# Variants of a nanobody against a halobacterial output domain

The target was a halobacterial output domain-containing protein from Natrialbaceae.

Target sequence: MNTDHPTSTPTELPEPPSLRVVEAVAEADGVDPAMLDPPLYEVLDPEALDRLFAPTPTDPSRGTVRFDYRGHEVTVRADGTVDVT

Starting nanobody, numbered sequentially along the chain: EVQLVESGGGLVQPGGSLRLSCAASGFDSLGNYIIGWVRRAPGKGEELVAYLYPQYGITWYADSVKGRFTISADISKNTAYLQMNSLRVEDTAVYYCARALYSGGSGNYFDYWGQGTLVTVSS

Folding the sequences together gives this model.
Amino acid sequence: MNTDHPTSTPTELPEPPSLRVVEAVAEADGVDPAMLDPPLYEVLDPEALDRLFAPTPTDPSRGTVRFDYRGHEVTVRADGTVDVT
Amino acid sequence: EVQLVESGGGLVQPGGSLRLSCAASGFDSLGNYIIGWVRRAPGKGEELVAYLYPQYGITWYADSVKGRFTISADISKNTAYLQMNSLRVEDTAVYYCARALYSGGSGNYFDYWGQGTLVTVSS
Repeated sequence: MNTDHPTSTPTELPEPPSLRVVEAVAEADGVDPAMLDPPLYEVLDPEALDRLFAPTPTDPSRGTVRFDYRGHEVTVRADGTVDVT
Repeated sequence: EVQLVESGGGLVQPGGSLRLSCAASGFDSLGNYIIGWVRRAPGKGEELVAYLYPQYGITWYADSVKGRFTISADISKNTAYLQMNSLRVEDTAVYYCARALYSGGSGNYFDYWGQGTLVTVSS
């Protein structure tokens, strides 16, 4: 019974805005995402960020979040884009 | 060797709660990996239930469990948890713990799996 586990995993994990930030900053710095220091939660609340941009019928996402992380200005927009400058 | 061992499954009535545990061994820290729970219900395929990336405090939940399930980890015990509240018959499944190393270039995939723990929600 315990030999039957999922062997066909989803191709990609879902990517909330907080993970997209980690990806964008890691790419900008040319480093492994697992090696970003400080961790994102020391800069802002990832759960709060993700909740703000979660599209629902009763609370459509809107607005823009801008913050500094690892020396970058990071901008997260309601359309799901993340810009790192 | 990497091992993930699930526990905490069982029989519970609708509206009840269970907490699943996933004890990890054979790698340096849970905190460096994405840890997820995937379930397989009778007659259905796999469903990613939730995952946690502890290094960044990132969580994700499937719409079917949002507001009812909470994923967490105790890094000092190298153990992840899935708190399941307000359980429904539809939550009946074998629940697997899994690990992924995050990669920015391709899709992220689970590379190690536990053997699963059965959760049955029935009156």

All structures and binding effects here were computed rather than measured, so experiments might show otherwise.

## CDR1 and CDR2 near target Leu13, Leu19 and Pro46

For the binder in complex with the target, p.Ile58Leu was predicted to be an affinity-reducing change. In CDR2, Ile58 had rested against Ser18 and Leu19 on a target helix. With leucine there, the binder could not be placed reliably, leaving no new contacts to read. The two side chains are equally large and similarly hydrophobic, so the loss suggested a site sensitive to shape.

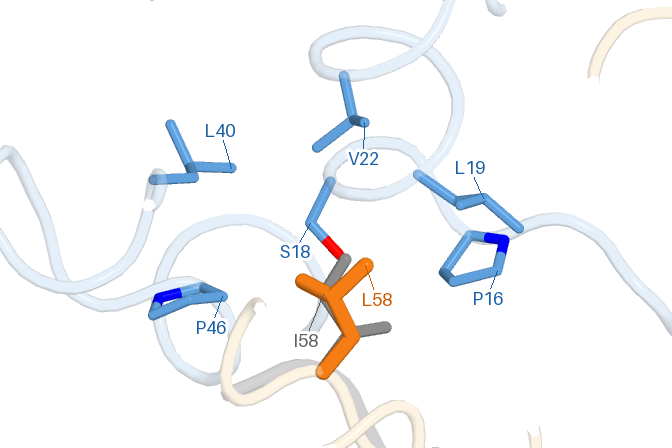
The p.Ile58Leu change, with the old side chain in gray, the new one in orange and target residues, including Ser18, Leu19 and Val22, in blue. These views use one predicted model apiece and draw its polar contacts as dashes; the text counts only contacts that most of the models share.

Introduced into CDR1, p.Ile34Thr was a setback for predicted binding. Binder Ile34 had lain against target Leu13, and the threonine variant gave no trustworthy bound arrangement. Threonine keeps the branched shape but is smaller and carries a hydroxyl, which probably made it a poorer partner for a leucine.

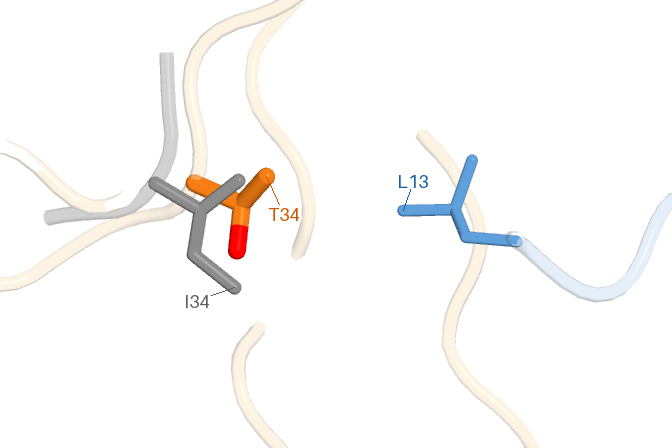
The p.Ile34Thr change beside target Leu13.

Computed affinity after p.Gly57Ser was essentially unchanged. Gly57 in CDR2 had only grazed target Tyr41 and Pro46, and serine kept a faint contact with Pro46. There seemed to be room for a small side chain, but little for it to do.

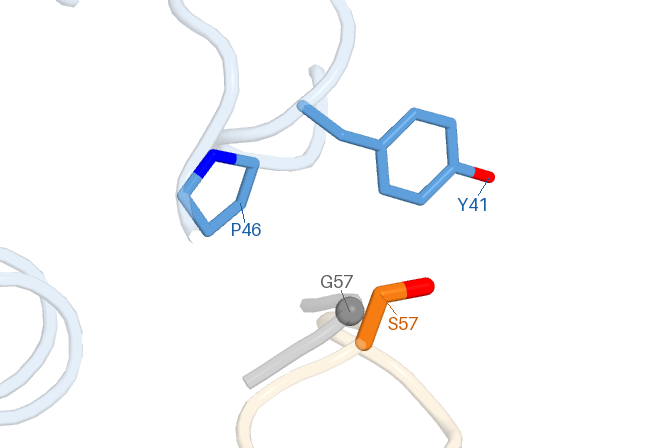
The p.Gly57Ser change with target Tyr41 and Pro46.

The model suggested that p.Ile58Asn left affinity lower than before. The isoleucine's contacts with target Ser18 and Leu19 gave way to an uncertain complex. A polar amide presumably could not replace a closely fitted hydrocarbon. The starting sequence remained the working design.

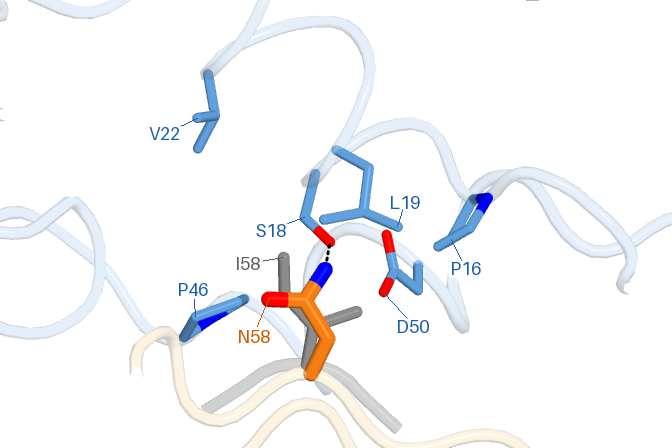
The p.Ile58Asn change with target Pro16, Ser18, Leu19 and Val22.

## CDR3 and CDR2 along the target's helices

In the modelled complex, p.Asn108Tyr was a strongly affinity-enhancing change. Asn108 in CDR3 had contacted only target Leu13, whereas tyrosine kept that contact and also reached target Leu19 and Glu23. The larger aromatic side chain probably helped by covering nonpolar surface between the target's loop and helix. This variant became the working design.

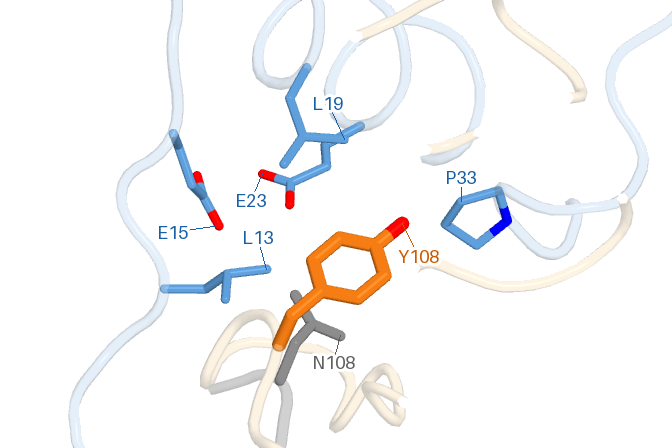
The p.Asn108Tyr change with target Leu13, Leu19 and Glu23.

Introduced into this binder, p.Gln55Leu was about neutral for predicted binding. In the working design, Gln55 of CDR2 had formed a hydrogen bond to the backbone of target Ala34. Leucine replaced it with a nonpolar contact to the same residue, apparently an even trade, and the working design stayed as it was.

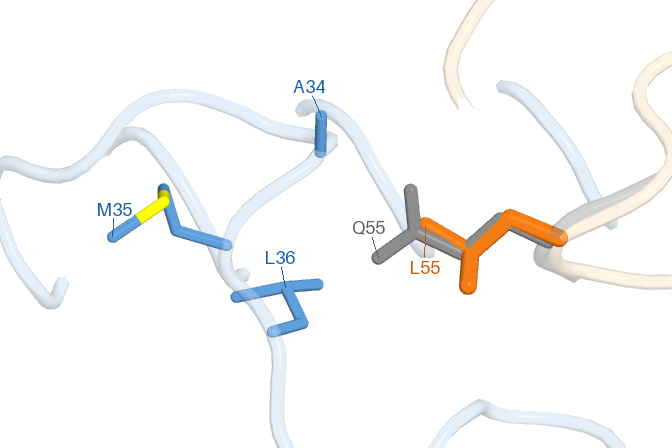
The p.Gln55Leu change with target Ala34, Met35 and Leu36.

Expected affinity after p.Ile58Ala was greatly reduced. Alanine removed most of the side chain that had met target Ser18 and Leu19, and the binder had no dependable placement. A lone methyl group was probably too short to fill the space against the helix.

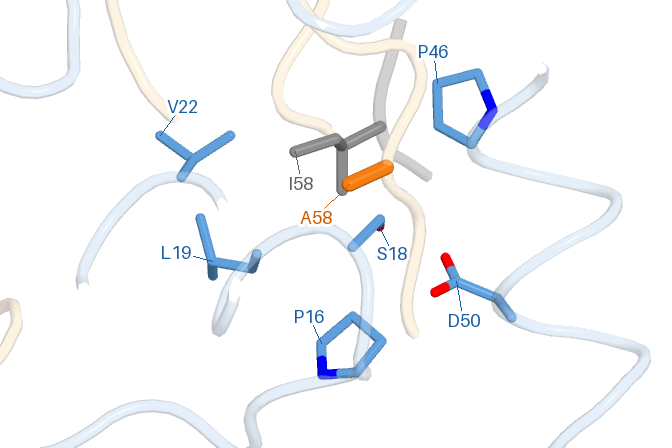
The p.Ile58Ala change with target Ser18, Leu19, Val22 and Pro46.

The model suggested that p.Tyr102Phe left affinity about where it was. Tyr102 in CDR3 had leaned on target Glu23 and Pro33, and phenylalanine did the same. The ring appeared sufficient, with the hydroxyl adding little in this background. Tyrosine was retained.

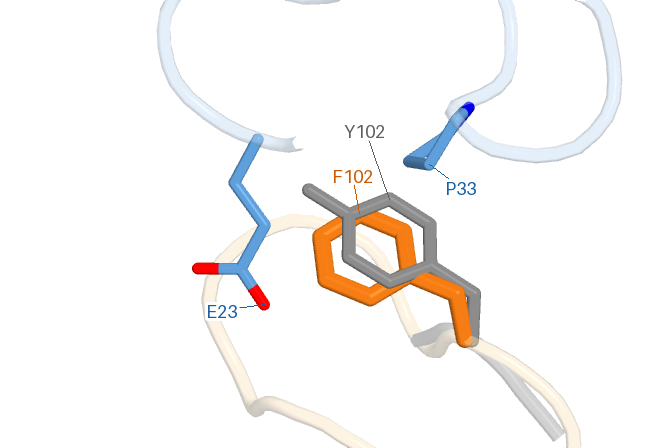
The p.Tyr102Phe change with target Glu23 and Pro33.

For the bound nanobody, p.Ile58Gly was computed to be a strongly affinity-reducing change. No side chain remained to meet target Ser18 and Leu19, and the complex was again uncertain. Glycine may also have loosened CDR2, but loss of the isoleucine's particular fit was the simplest reading of the leucine, asparagine, alanine and glycine variants together.

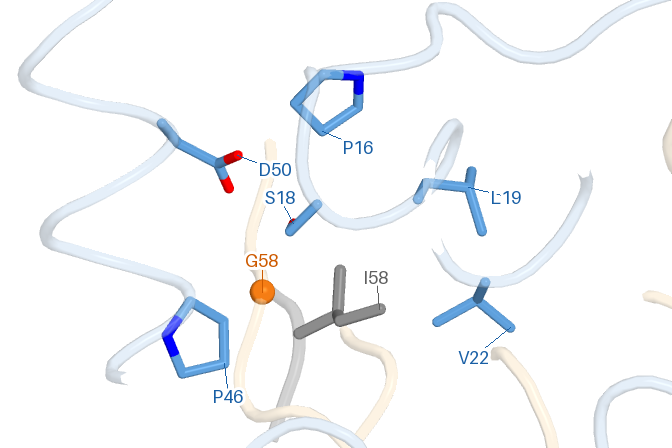
The p.Ile58Gly change with target Pro16, Ser18, Leu19 and Val22.

Introduced into CDR2, p.Tyr53Ile was a large setback for predicted binding. Both the old and new side chains contacted target Leu19. Elsewhere, binder Tyr56 lost its hydrogen bond to the backbone of target Leu36, while binder Tyr108 gained one to target Glu23. That exchange did not readily explain so large a loss. Isoleucine, shorter and branched next to the backbone, may have disturbed how the loop sat.

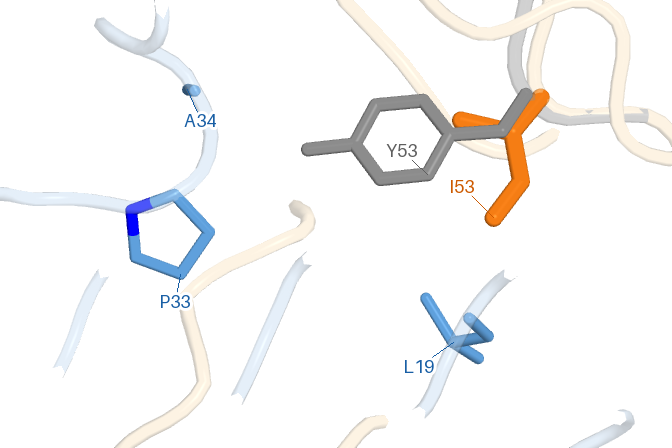
The p.Tyr53Ile change with target Leu19, Pro33 and Ala34.

## CDR2 between target Leu40 and Pro14

Predicted affinity after p.Tyr56His was greatly improved. Binder Tyr56 had sat among target Val22, Pro33, Leu36, Pro39 and Leu40, with hydrogen bonds to the backbone of Pro33 and Leu36. Histidine kept the nonpolar contacts except that with Pro33, and bonded to the target backbone at Pro33 and Leu40. Nearby, binder Tyr53 took over from Gln55 in bonding to the backbone of target Ala34.

The smaller ring, with a nitrogen on either side, probably suited a hydrophobic pocket edged with polar backbone groups. The change joined p.Asn108Tyr in the working design.

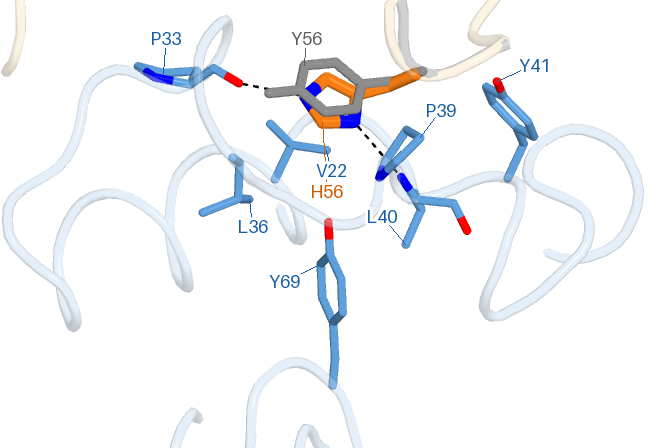
The p.Tyr56His change with target Val22, Pro33, Leu36, Pro39 and Leu40.

The model suggested that p.Tyr51His left affinity far lower than before. Tyr51 in CDR2 had touched target Leu13 and formed a hydrogen bond to the backbone of target Pro14. Histidine kept the Leu13 contact but lost the bond, and the binder shifted on the target. A smaller, more polar ring may have matched this nonpolar stretch poorly.

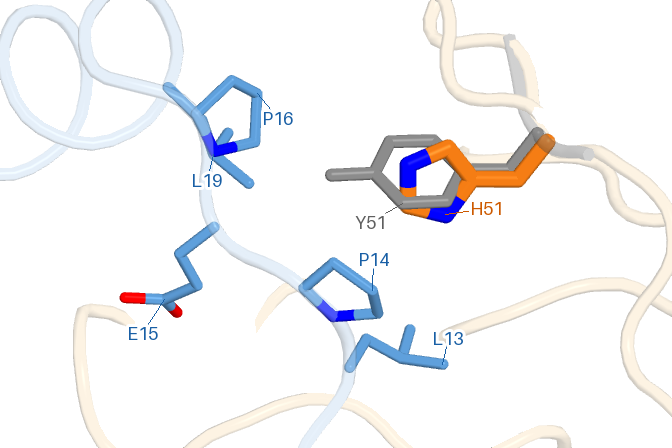
The p.Tyr51His change with target Leu13, Pro14 and Pro16.

In the computed complex, p.Tyr51Phe was an affinity-neutral change. Phenylalanine gave up the tyrosine's hydrogen bond and its contact with target Leu13, settling instead against target Pro14, Pro16 and Leu19. The missing bond alone was therefore unlikely to explain the histidine result, and a large hydrophobic ring seemed able to compensate for it. The working design kept Tyr51.

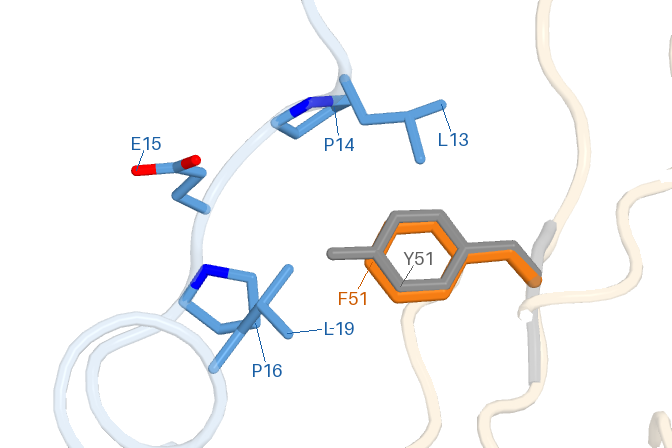
The p.Tyr51Phe change with target Leu13, Pro14, Pro16 and Leu19.

## The CDRs and the target surface around Pro10 and Ala34

Introduced into CDR3, p.Tyr109Ile was neutral for modelled binding. Tyr109 had only brushed target Pro10, and isoleucine made no lasting contact. There was apparently little to lose at this position, and the change was not kept.

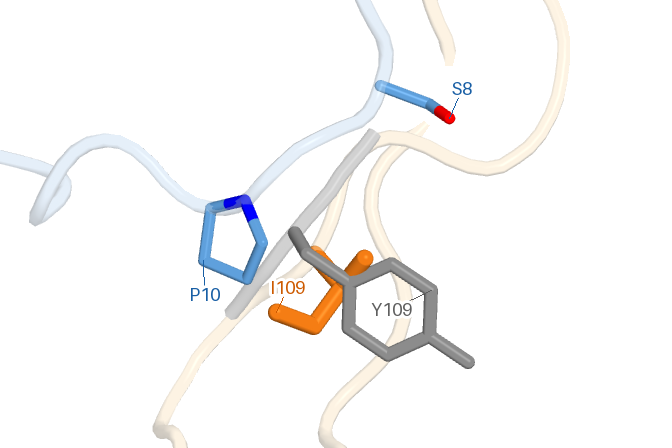
The p.Tyr109Ile change with target Ser8 and Pro10.

Computed affinity after p.Tyr53Met was about the same. Methionine kept the contact with target Leu19 and exchanged the tyrosine's hydrogen bond to target Ala34 for nonpolar contacts with Pro33 and Ala34. Binder Asn32 now touched target Met35, and binder Gln55 gained hydrogen bonds to target Asp37 and the backbone of target Leu36. Against that, binder Ile34 lost contact with target Leu19, as did binder Tyr108 with target Glu23.

The gains and losses seemed to cancel. A long, flexible side chain could perhaps adapt where isoleucine could not, but Tyr53 stayed in the working design.

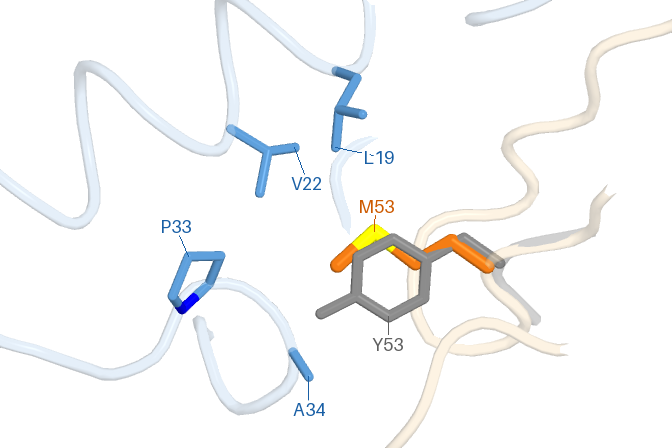
The p.Tyr53Met change with target Leu19, Val22, Pro33 and Ala34.

The model suggested that p.Gln55Leu, now made beside binder His56, left affinity higher than before. In this background Gln55 had touched target Ala34 without a hydrogen bond. Leucine contacted both Ala34 and target Pro39, and binder Tyr53 gained a contact with target Pro33.

The same change had been neutral beside Tyr56, so its value depended on its neighbor. Here it probably added nonpolar contact without the cost of breaking a hydrogen bond. It was carried into the working design.

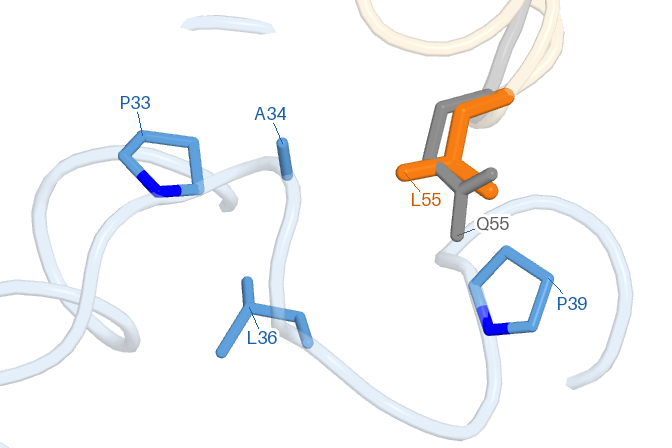
The p.Gln55Leu change with target Pro33, Ala34, Leu36 and Pro39.

For the binder in complex with the target, p.Leu101Asp was predicted to be affinity-neutral. Leu101 in CDR3 had made no persistent target contact. Aspartate brought a negative charge into the vicinity of target Asp32, but any repulsion seemed weak, perhaps because water screened it. Leucine was retained.

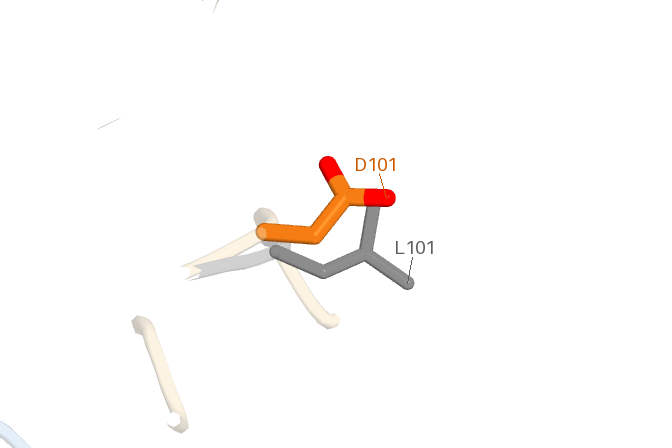
The p.Leu101Asp change, with no target residue close enough to be drawn.

Introduced into CDR2, p.Leu52Ile was neutral for expected binding and was not adopted. Although binder Tyr51 and Tyr53 on either side met the target, neither leucine nor isoleucine engaged it consistently. Neighboring side chains often point in opposite directions, which could account for the tolerance.

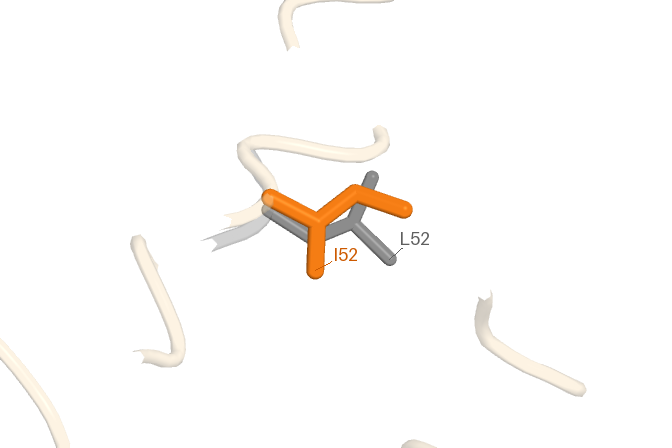
The p.Leu52Ile change, with no target residue near enough to show.

Predicted affinity after p.Ser29Thr was essentially unchanged. Neither side chain at this CDR1 position held a contact with the target, so the added methyl group presumably had nothing to meet. The working design kept serine.

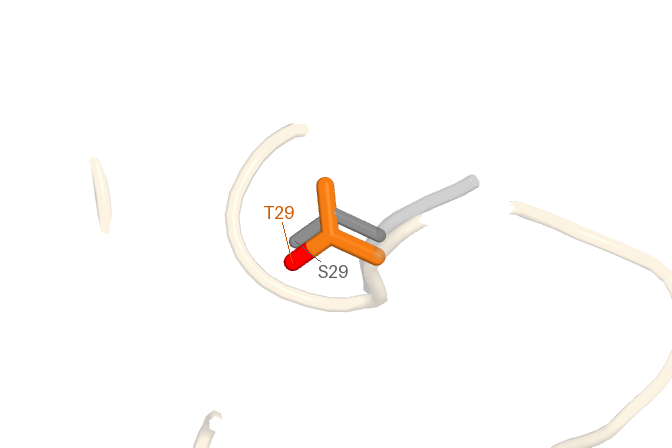
The p.Ser29Thr change, with no target residue close enough to appear.

## The whole interface

The best design overall was p.Gln55Leu + p.Tyr56His + p.Asn108Tyr. It was predicted to bind far better than the starting nanobody, and its interface was modelled with confidence.

Final sequence: EVQLVESGGGLVQPGGSLRLSCAASGFDSLGNYIIGWVRRAPGKGEELVAYLYPLHGITWYADSVKGRFTISADISKNTAYLQMNSLRVEDTAVYYCARALYSGGSGYYFDYWGQGTLVTVSS

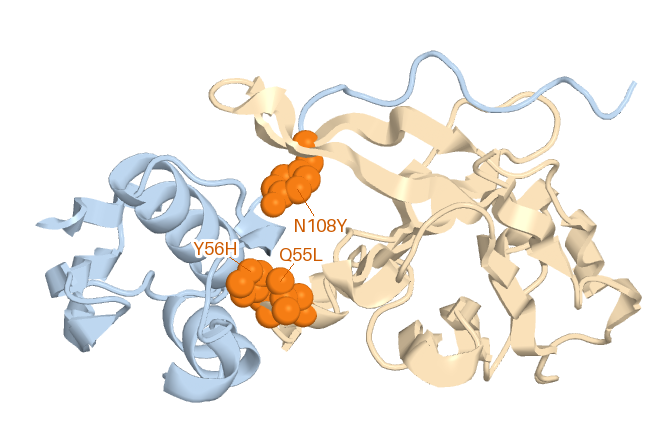
The whole final complex, with the target in pale blue, the binder in pale orange and the side chains that differ from the start as orange spheres.

The predictions favored a binder that covered target Leu13 and Leu19 with well-fitted hydrophobic side chains. That meant isoleucine at binder positions 34 and 58, tyrosine or phenylalanine at 51, and a tyrosine at 108 spanning both leucines. Binder position 53 accepted the reach of tyrosine or methionine, and either tyrosine or phenylalanine served at 102. Binder Trp60, Phe110 and framework residues including Tyr96 and Trp113 met the target's N-terminal stretch, but their preferences went untested.

In the pocket formed by target Val22, Leu36, Pro39 and Leu40, the predictions favored histidine at binder position 56, a compact ring able to bond to the target backbone. With that histidine present, they also favored leucine at 55, against target Ala34 and Pro39.

They disfavored shrinking or reshaping binder Ile58, putting a polar residue there or threonine at 34, isoleucine at 53, and histidine at 51. The changes tried at binder positions 29, 52, 57, 101 and 109, which had little or no target contact, offered no predicted gain.